The target is a bacterial nucleotidyl transferase of the AbiEii/AbiGii toxin family, possibly a single domain of it. Its site spans helices, strands and loops, and mixes charged side chains with nonpolar ones.

Target sequence: MDKDSVYYQQVSLLIRMLSVVATEPVFALKGGTAINLFVQDFPRLSVDIDLAYLPLEPRDEALKNVRSALERIAERINTQPSTSAVLQDNRQDELRIIVTTESATIKIEVSPVARGTLHDPELLPVVESVEDEFGYAEIPVVSQADLYGGKLCAAMDRQHPRDLYDVQRLLNAGGISREIFTGFLTYTLSHPRPIHEVMSPRWKELEQTFYDEFAGMTNEPVELNELIETRSRMVAALQAHFTERDQDFLLSFKRGKPDWTLFDEPSAAELPAIRWKLMNVQRLSKNKDKHQQQLEKLENTLKQWLQV

The starting design is a 70-residue minibinder: DEDDDDEEQVEFQLMKMTEEEIEEKIARLIFRDPDARELYEELRESGVDDEREILKPIMLMLIRRRRRRR

Predicted structure:
Amino acid sequence: MDKDSVYYQQVSLLIRMLSVVATEPVFALKGGTAINLFVQDFPRLSVDIDLAYLPLEPRDEALKNVRSALERIAERINTQPSTSAVLQDNRQDELRIIVTTESATIKIEVSPVARGTLHDPELLPVVESVEDEFGYAEIPVVSQADLYGGKLCAAMDRQHPRDLYDVQRLLNAGGISREIFTGFLTYTLSHPRPIHEVMSPRWKELEQTFYDEFAGMTNEPVELNELIETRSRMVAALQAHFTERDQDFLLSFKRGKPDWTLFDEPSAAELPAIRWKLMNVQRLSKNKDKHQQQLEKLENTLKQWLQV
Amino acid sequence: DEDDDDEEQVEFQLMKMTEEEIEEKIARLIFRDPDARELYEELRESGVDDEREILKPIMLMLIRRRRRRR
């Protein structure tokens, strides 16, 4: 990689910042940076640090503690030569640090609402190719189920070309395991959109975003049509794992009385975003007509997924 | 009154936005703001599908929250 390029400078800054983030053990790395620099052999650029906040504290306590941890990270970054870190204005409840040097800018972000992970993180080093070019870093990284479960949800909902690329690489490297599928269901339950919408996406036009935000970001060229085809491959791979037991579980959740004995990872019940979703479903049940309409939408989606 | 003025301002802003701009604004708000996310989820689970009808109460909540914090 050209050492004078903006992209080289951004990844160099990213690697240096990961060591500072690692000083706060309440965080684990997730998202595209975790996939591309810690799991896969750096197949594409990824220049932001997305963090999971691990403690399952009540909302207000979590917000305060996340903010304090980010303040300490920003203070540590600001001790480094020619480097500036600005924590976004707390009045707006933004939880990110903008890190700037003369040659690069990156972001460190965390969502306190989506706190916790399905499994414990594992301390991982950057892959060898990244270490050889940019230097060593290690940080707790979320589990494969959390990492790819979240990515699959993003690919179904946000549908960014980078999401589809990361999924294409997963599908080409061995596909979706049952553990990753359970992660997908977990992050579908915690998703702010209704379950049936995440599982039955309306496909967006990709062309503009592909050329504006993704083209040229991969080591090996990728065609737009490969990412378009990945959408169908992804859904088929997810549907291949979907069972009648999974259907029964999801319906029990939507009825407001989840049967966690039907779910492979019942500890998901403790995740705050899932508890919040369940509370909203239970409040909806007071309006029987609206609840029945939403339940029927889910039933129709799940029947299609079973392919019976 | 002040509440009526807020509602008119929010409706004017929403009228100027495309569907894509509305989706992007919602996505940014619910990622960063727990109150916005909770209100979004409540509305979506109650069957509100029109994202303009979701963004409006979120924007109003944010305006009124900021006024109280001043």
């Amino acid at each position: 990689m050209d050492k004078d390029s903006v992209y080289y400078q951004q990844v160099s800054l990213l690697i240096r910042m990961l060591s500072v983030v690692a000083t706060e053990p309440v965080f684990a790395l997730k998202g595209g940076t975790a996939i591309n620099l810690f799991v896969q052999d750096f197949p594409r650029l990824s220049v932001d640090i997305d963090l999971a906040y691990l403690p399952l504290e009540p909302r207000d306590e979590a917000l305060k503690n996340v903010r304090s941890a980010l303040e300490r990270i920003a203070e540590r970054i600001n001790t480094q030569p020619s480097t500036s870190a600005v924590l976004q204005d707390n009045r707006q409840d933004e939880l990110r640090i903008i890190v700037t040097t003369e040659s690069a800018t990156i972001k460190i972000e965390v969502s306190p609402v989506a706190r916790g992970t399905l499994h414990d993180p594992e301390l991982l080093p950057v892959v060898e190719s990244v270490e050889d070019e940019f230097g060593y870093a290690e940080i707790p990284v979320v589990s494969q189920a959390d990492l790819y479960g979240g990515k699959l949800c993003a690919a179904m909902d946000r549908q960014h070309p980078r999401d589809l690329y990361d999924v294409q690489r997963l599908l080409n490297a061995g596909g979706i395991s049952r553990e990753i599928f359970t992660g997908f269901l977990t992050y579908t339950l915690s998703h702010p959109r209704p379950i049936h919408e995440v599982m039955s996406p309306r496909w967006k036009e990709l062309e503009q975003t592909f050329y504006d935000e993704f083209a040229g970001m991969t080591n090996e060229p990728v065609e737009l049509n490969e990412l378009i085809e990945t959408r169908s491959r992804m859904v088929a791979a997810l549907q291949a794992h979907f069972t009648e037991r999974d259907q029964d579980f999801l319906l029990s959740f939507k009825r407001g009385k989840p049967d966690w004995t039907l779910f492979d990872e019942p500890s998901a019940a403790e995740l705050p975003a899932i508890r919040w979703k369940l509370m909203n479903v239970q409040r909806l049940s007071k309006n029987k007509d609206k609840h029945q309409q939403q339940l029927e939408k889910l039933e129709n989606t799940l029947k299609q997924w079973l392919q019976v | 009154d002040e509440d009526d003025d807020d509602e008119e301002q929010v409706e004017f802003q929403l009228m100027k936005m495309t569907e894509e701009e509305i989706e992007e604004k919602i996505a940014r708000l619910i990622f960063r703001d727990p109150d916005a996310r909770e209100l979004y989820e409540e509305l979506r689970e109650s069957g509100v599908d029109d994202e303009r009808e979701i963004l409006k109460p979120i924007m109003l909540m944010l305006i009124r929250r900021r006024r109280r914090r001043r």

All structures and effects here come from computational prediction, and real binding may differ. Each variant is built from, and compared with, the best design so far, called the parent.

What happens with E42Q+D49K, in the binder's helix 3 and the following loop? The pair is predicted to impair binding. In the parent, E42 grazes target N280 and D49 lies near the like-charged target E197. Lysine might seem a better neighbour for that glutamate, but the variant cannot be placed reliably on the target, and neither mutation can be blamed alone.

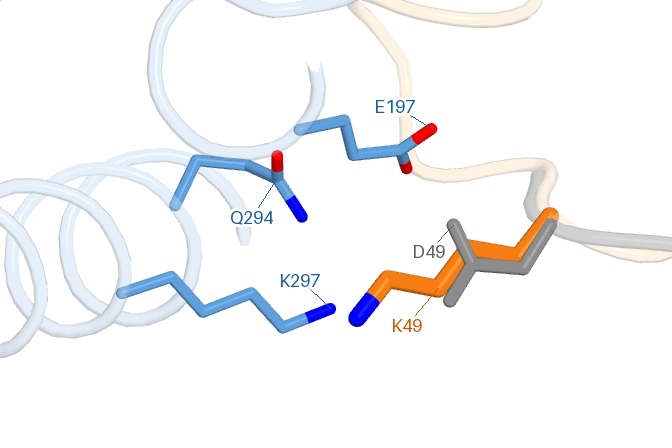
D49K laid onto the parent's pose, with the old side chain gray, the new one orange, and target E197, Q294 and K297 blue. Each close-up shows one of several predicted models, with close polar atoms joined by dashes; a bond that most other predictions lack is treated as absent in the text.

How does R44Y, in helix 3, fare? Predicted affinity decreases. Binder R44 sits near the positive target R193, but also rests on target P194 and forms a salt bridge with E197. Tyrosine cannot keep that bridge, a plausible cause, though its own placement is uncertain.

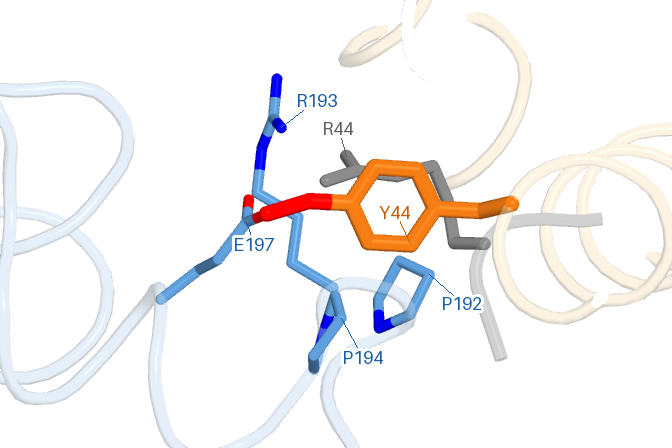
R44Y beside target P192, R193, P194 and E197.

What does P34F do at the start of helix 3? It is predicted to boost binding greatly, and this variant becomes the parent. The proline lies against target R59, L63 and V113; phenylalanine keeps R59 and V113 and trades L63 for P112 and R115. The larger ring probably covers this loop better, since arginines offer packing surface as well as charge.

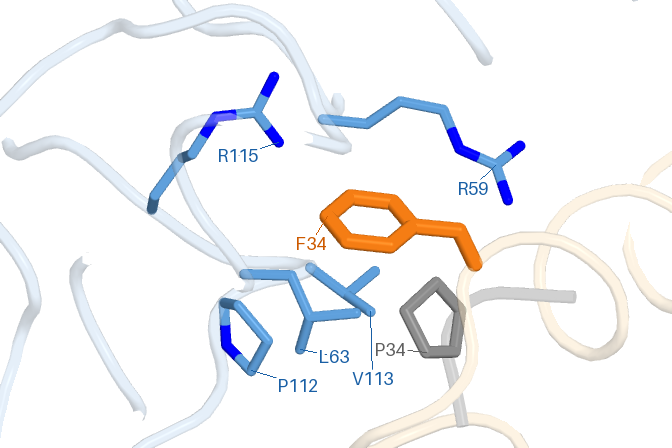
P34F among target R59, L63, P112, V113 and R115.

What about R44Y on this new parent? It is expected to reduce affinity sharply. The arginine again meets target P194 and E197, and without it there is again no dependable pose. This suggests that its charge pairing is worth more than an aromatic ring.

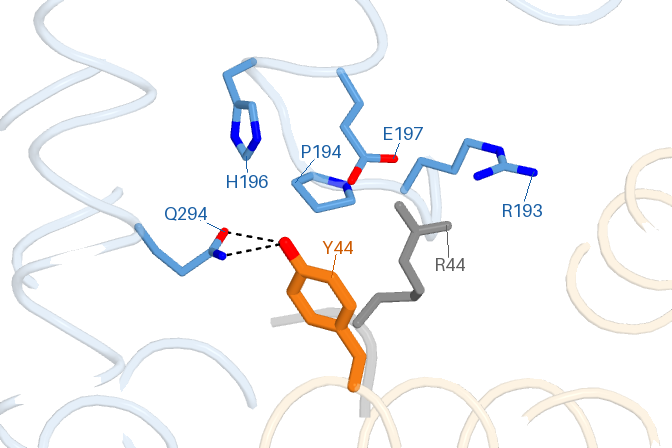
R44Y with target R193, P194, H196, E197 and Q294.

What follows from E41F, in the middle of helix 3? Predicted affinity decreases steeply. The glutamate contacts target P192 and K277 and hydrogen bonds to N280. Phenylalanine instead lies along target W276, K277, N280, V281 and L284, giving up P192 and the hydrogen bond, while binder F31 loses target V110. The ring may shift this parent's seating, so touching more residues need not mean a better fit.

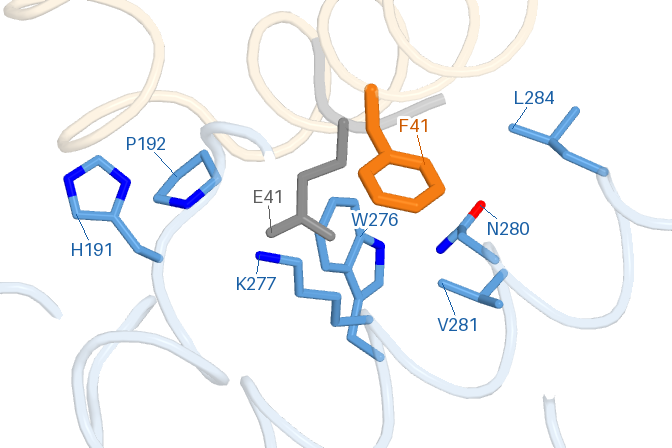
E41F with target P192, W276, K277, N280, V281 and L284.

How does the design respond to R28Y, in helix 2? The mutation is expected to hurt considerably. Binder R28 has no consistent partner, and tyrosine only brushes target R96. Meanwhile binder F31 loses its packing against target V110 and S111, which may outweigh so marginal a gain.

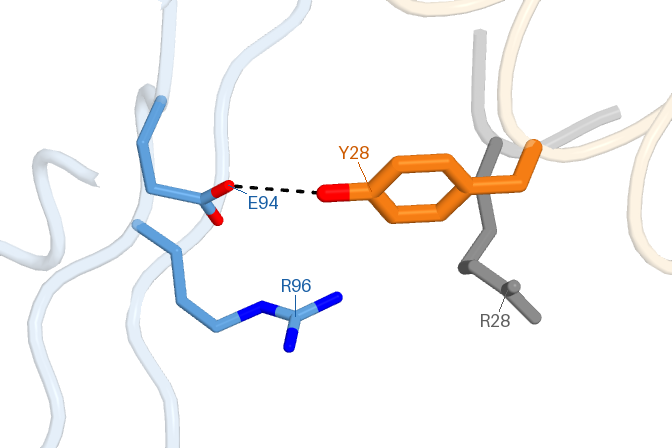
R28Y near target E94 and R96.

What is the effect of R65H, in helix 4? Predicted affinity is about the same, and the parent stays. The arginine makes no lasting contact here and histidine just skims target R91, so the position seems peripheral.

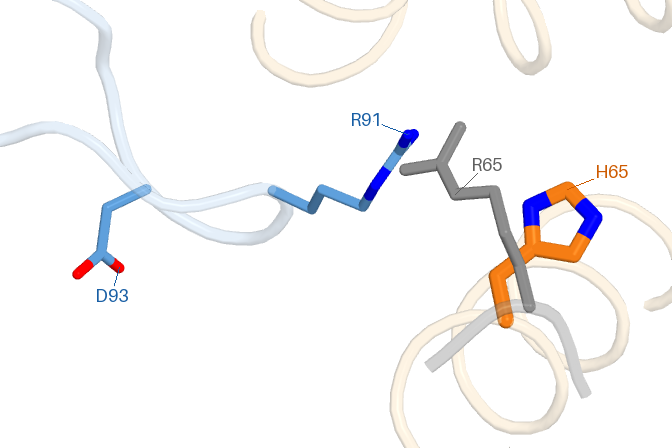
R65H near target R91 and D93.

What comes of R37W+E41F, a turn apart on helix 3? Together they are predicted to improve binding, and both are carried forward. Tryptophan preserves the arginine's contacts with target V113 and P192 and its hydrogen bond to the S190 backbone, and adds H191, W276, K277 and N280. Binder F41 loses the glutamate's hydrogen bond but reaches target V281 and L284, this time retaining P192. Since E41F alone does badly on the same parent, W37 may seat the helix so that the phenylalanine fits. R37W is not tried alone, so whether F41 adds anything is unknown.

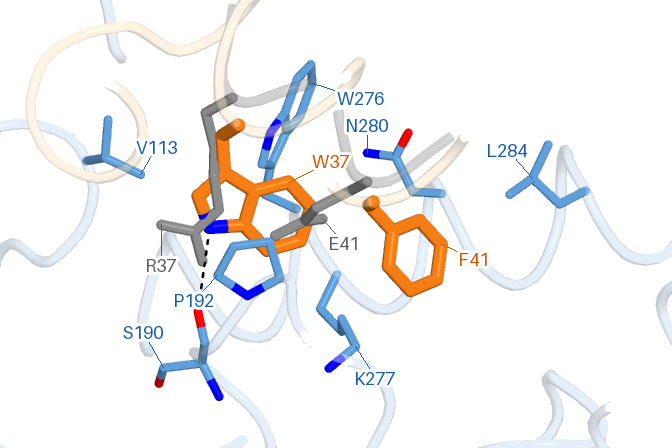
R37W+E41F with target V113, S190, P192, W276, K277, N280 and L284.

Where does F31H+E45K, spanning helices 2 and 3, lead? It is predicted to diminish binding severely. In the parent, F31 presses against target H191 and P192 and makes a backbone hydrogen bond to S111, while binder E45 pairs with target K254 and touches L284 and Q294. The variant has no trustworthy pose. Histidine is more polar and lysine could repel K254, so either or both may be responsible.

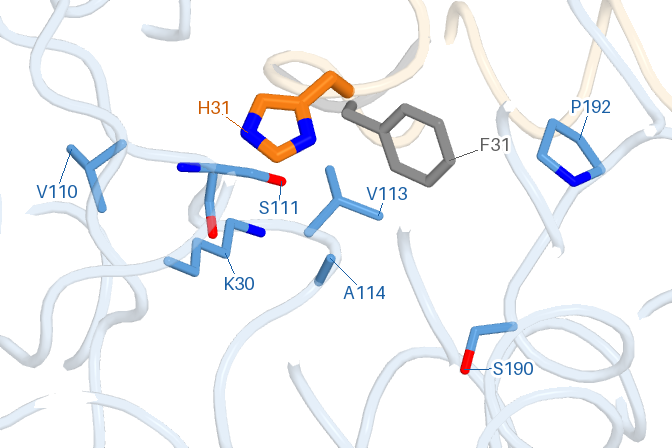
F31H laid onto the parent's pose, with target V110, S111, V113, A114, S190 and P192.

What does F41W bring to helix 3? It is expected to reduce affinity substantially. Tryptophan keeps the phenylalanine's contacts except target V281, but binder E42 and E45 lose target L284, and binder F31 loses its hydrogen bond to target S111. The bulkier ring probably pushes the binder out of position.

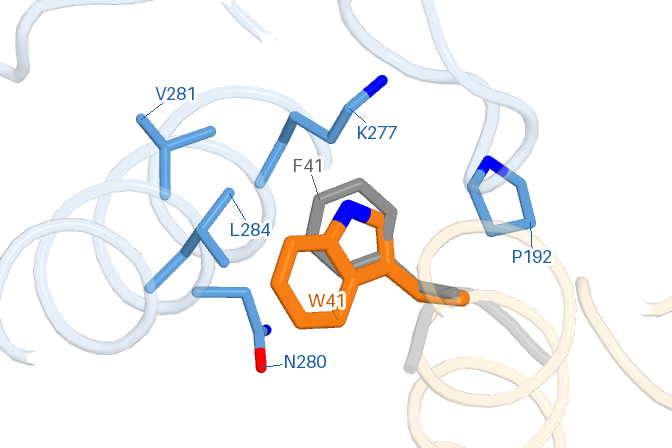
F41W against target P192, K277, N280, V281 and L284.

How does D35T, early in helix 3, compare with the parent? Predicted binding is essentially unchanged, and the mutation is not kept. The aspartate has no stable contact in this parent, and threonine only grazes target R59. A new contact between binder L62 and target Q92 brings no evident benefit.

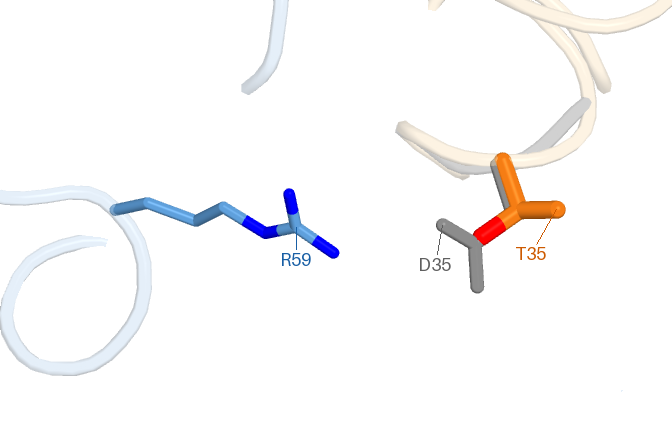
D35T beside target R59.

And I30V+E38T, in helices 2 and 3? Predicted affinity holds roughly level, so the parent remains. Valine rests on target P192 as isoleucine does. Binder E38 contacts target W276 and N280 and forms a salt bridge with R283, whereas threonine hydrogen bonds to W276. Both mutations may be tolerated, or their effects may cancel.

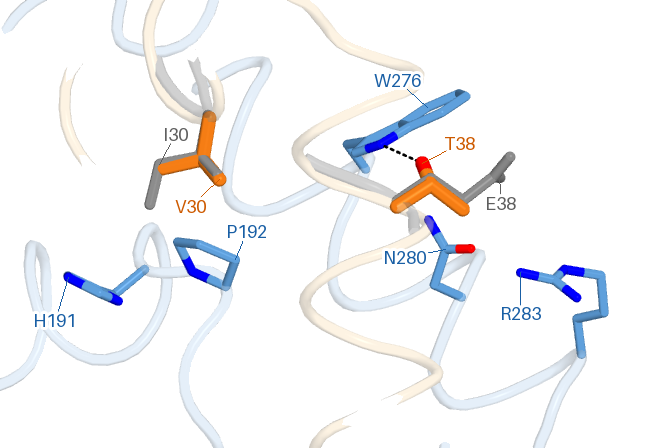
I30V+E38T with target H191, P192, W276, N280 and R283.

What does R28Y do on the parent carrying W37 and F41? It is expected to enhance affinity, and the variant becomes the parent. Here binder R28 lies close to the like-charged target R96, while tyrosine settles against both R96 and E94. Replacing repulsion with packing is the likely benefit. On the earlier parent there is no such repulsion to relieve and the ring hardly reaches the target, which may explain the opposite result.

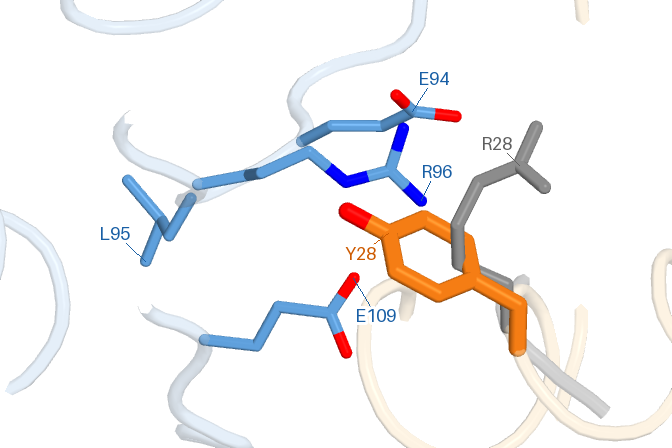
R28Y with target E94, L95, R96 and E109.

What results from R32Q+E45S, in helices 2 and 3? This combination is predicted to impair binding. Binder R32 only skims the target around E94 and S111, and glutamine gains hydrogen bonds to the backbone of target L95 and V110. Serine, however, has just a backbone hydrogen bond to target Q294, losing the glutamate's salt bridge with K254 and its packing on P194 and L284. Those losses may dominate, but neither mutation is tested separately.

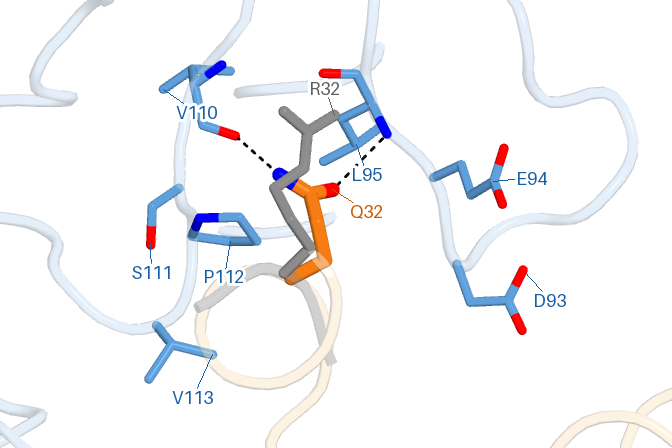
R32Q among target D93, E94, L95, V110 and S111.

The best design overall is R28Y+P34F+R37W+E41F, with a confidently modelled interface and a large predicted improvement over the start: DEDDDDEEQVEFQLMKMTEEEIEEKIAYLIFRDFDAWELYFELRESGVDDEREILKPIMLMLIRRRRRRR

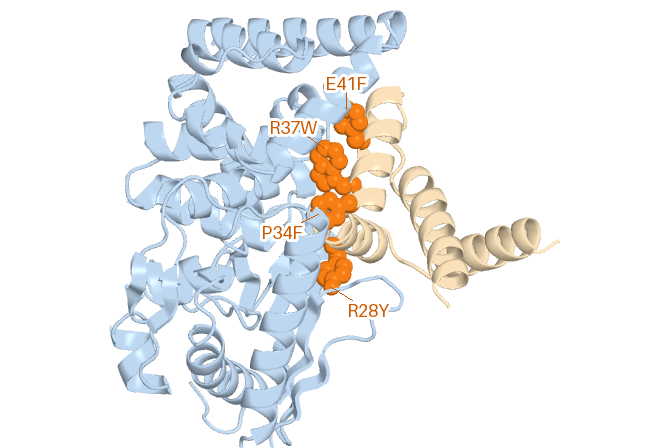
The final complex, with the target pale blue, the binder pale orange and the mutated side chains as orange spheres.

For this target, the predictions favor an aromatic binder face over the target loops bearing V113 and P192. Binder F34, beside target R59 and V113, gives the clearest single gain. Binder F31, W37, Y40 and F41 surround target P192, with hydrogen bonds from F31 to target S111 and from W37 to target S190. Phenylalanine at binder position 41 is favored only alongside W37, and tyrosine at 28 only once both are present.

Around that core, the predictions favor keeping complementary charges: binder R44 for target E197 and, less certainly, binder E45 for target K254. Binder positions 35 and 65, and 30 and 38 as a pair, tolerate the mutations tried. The predictions disfavor tyrosine at 44, tryptophan at 41, and the combinations E42Q+D49K, F31H+E45K and R32Q+E45S.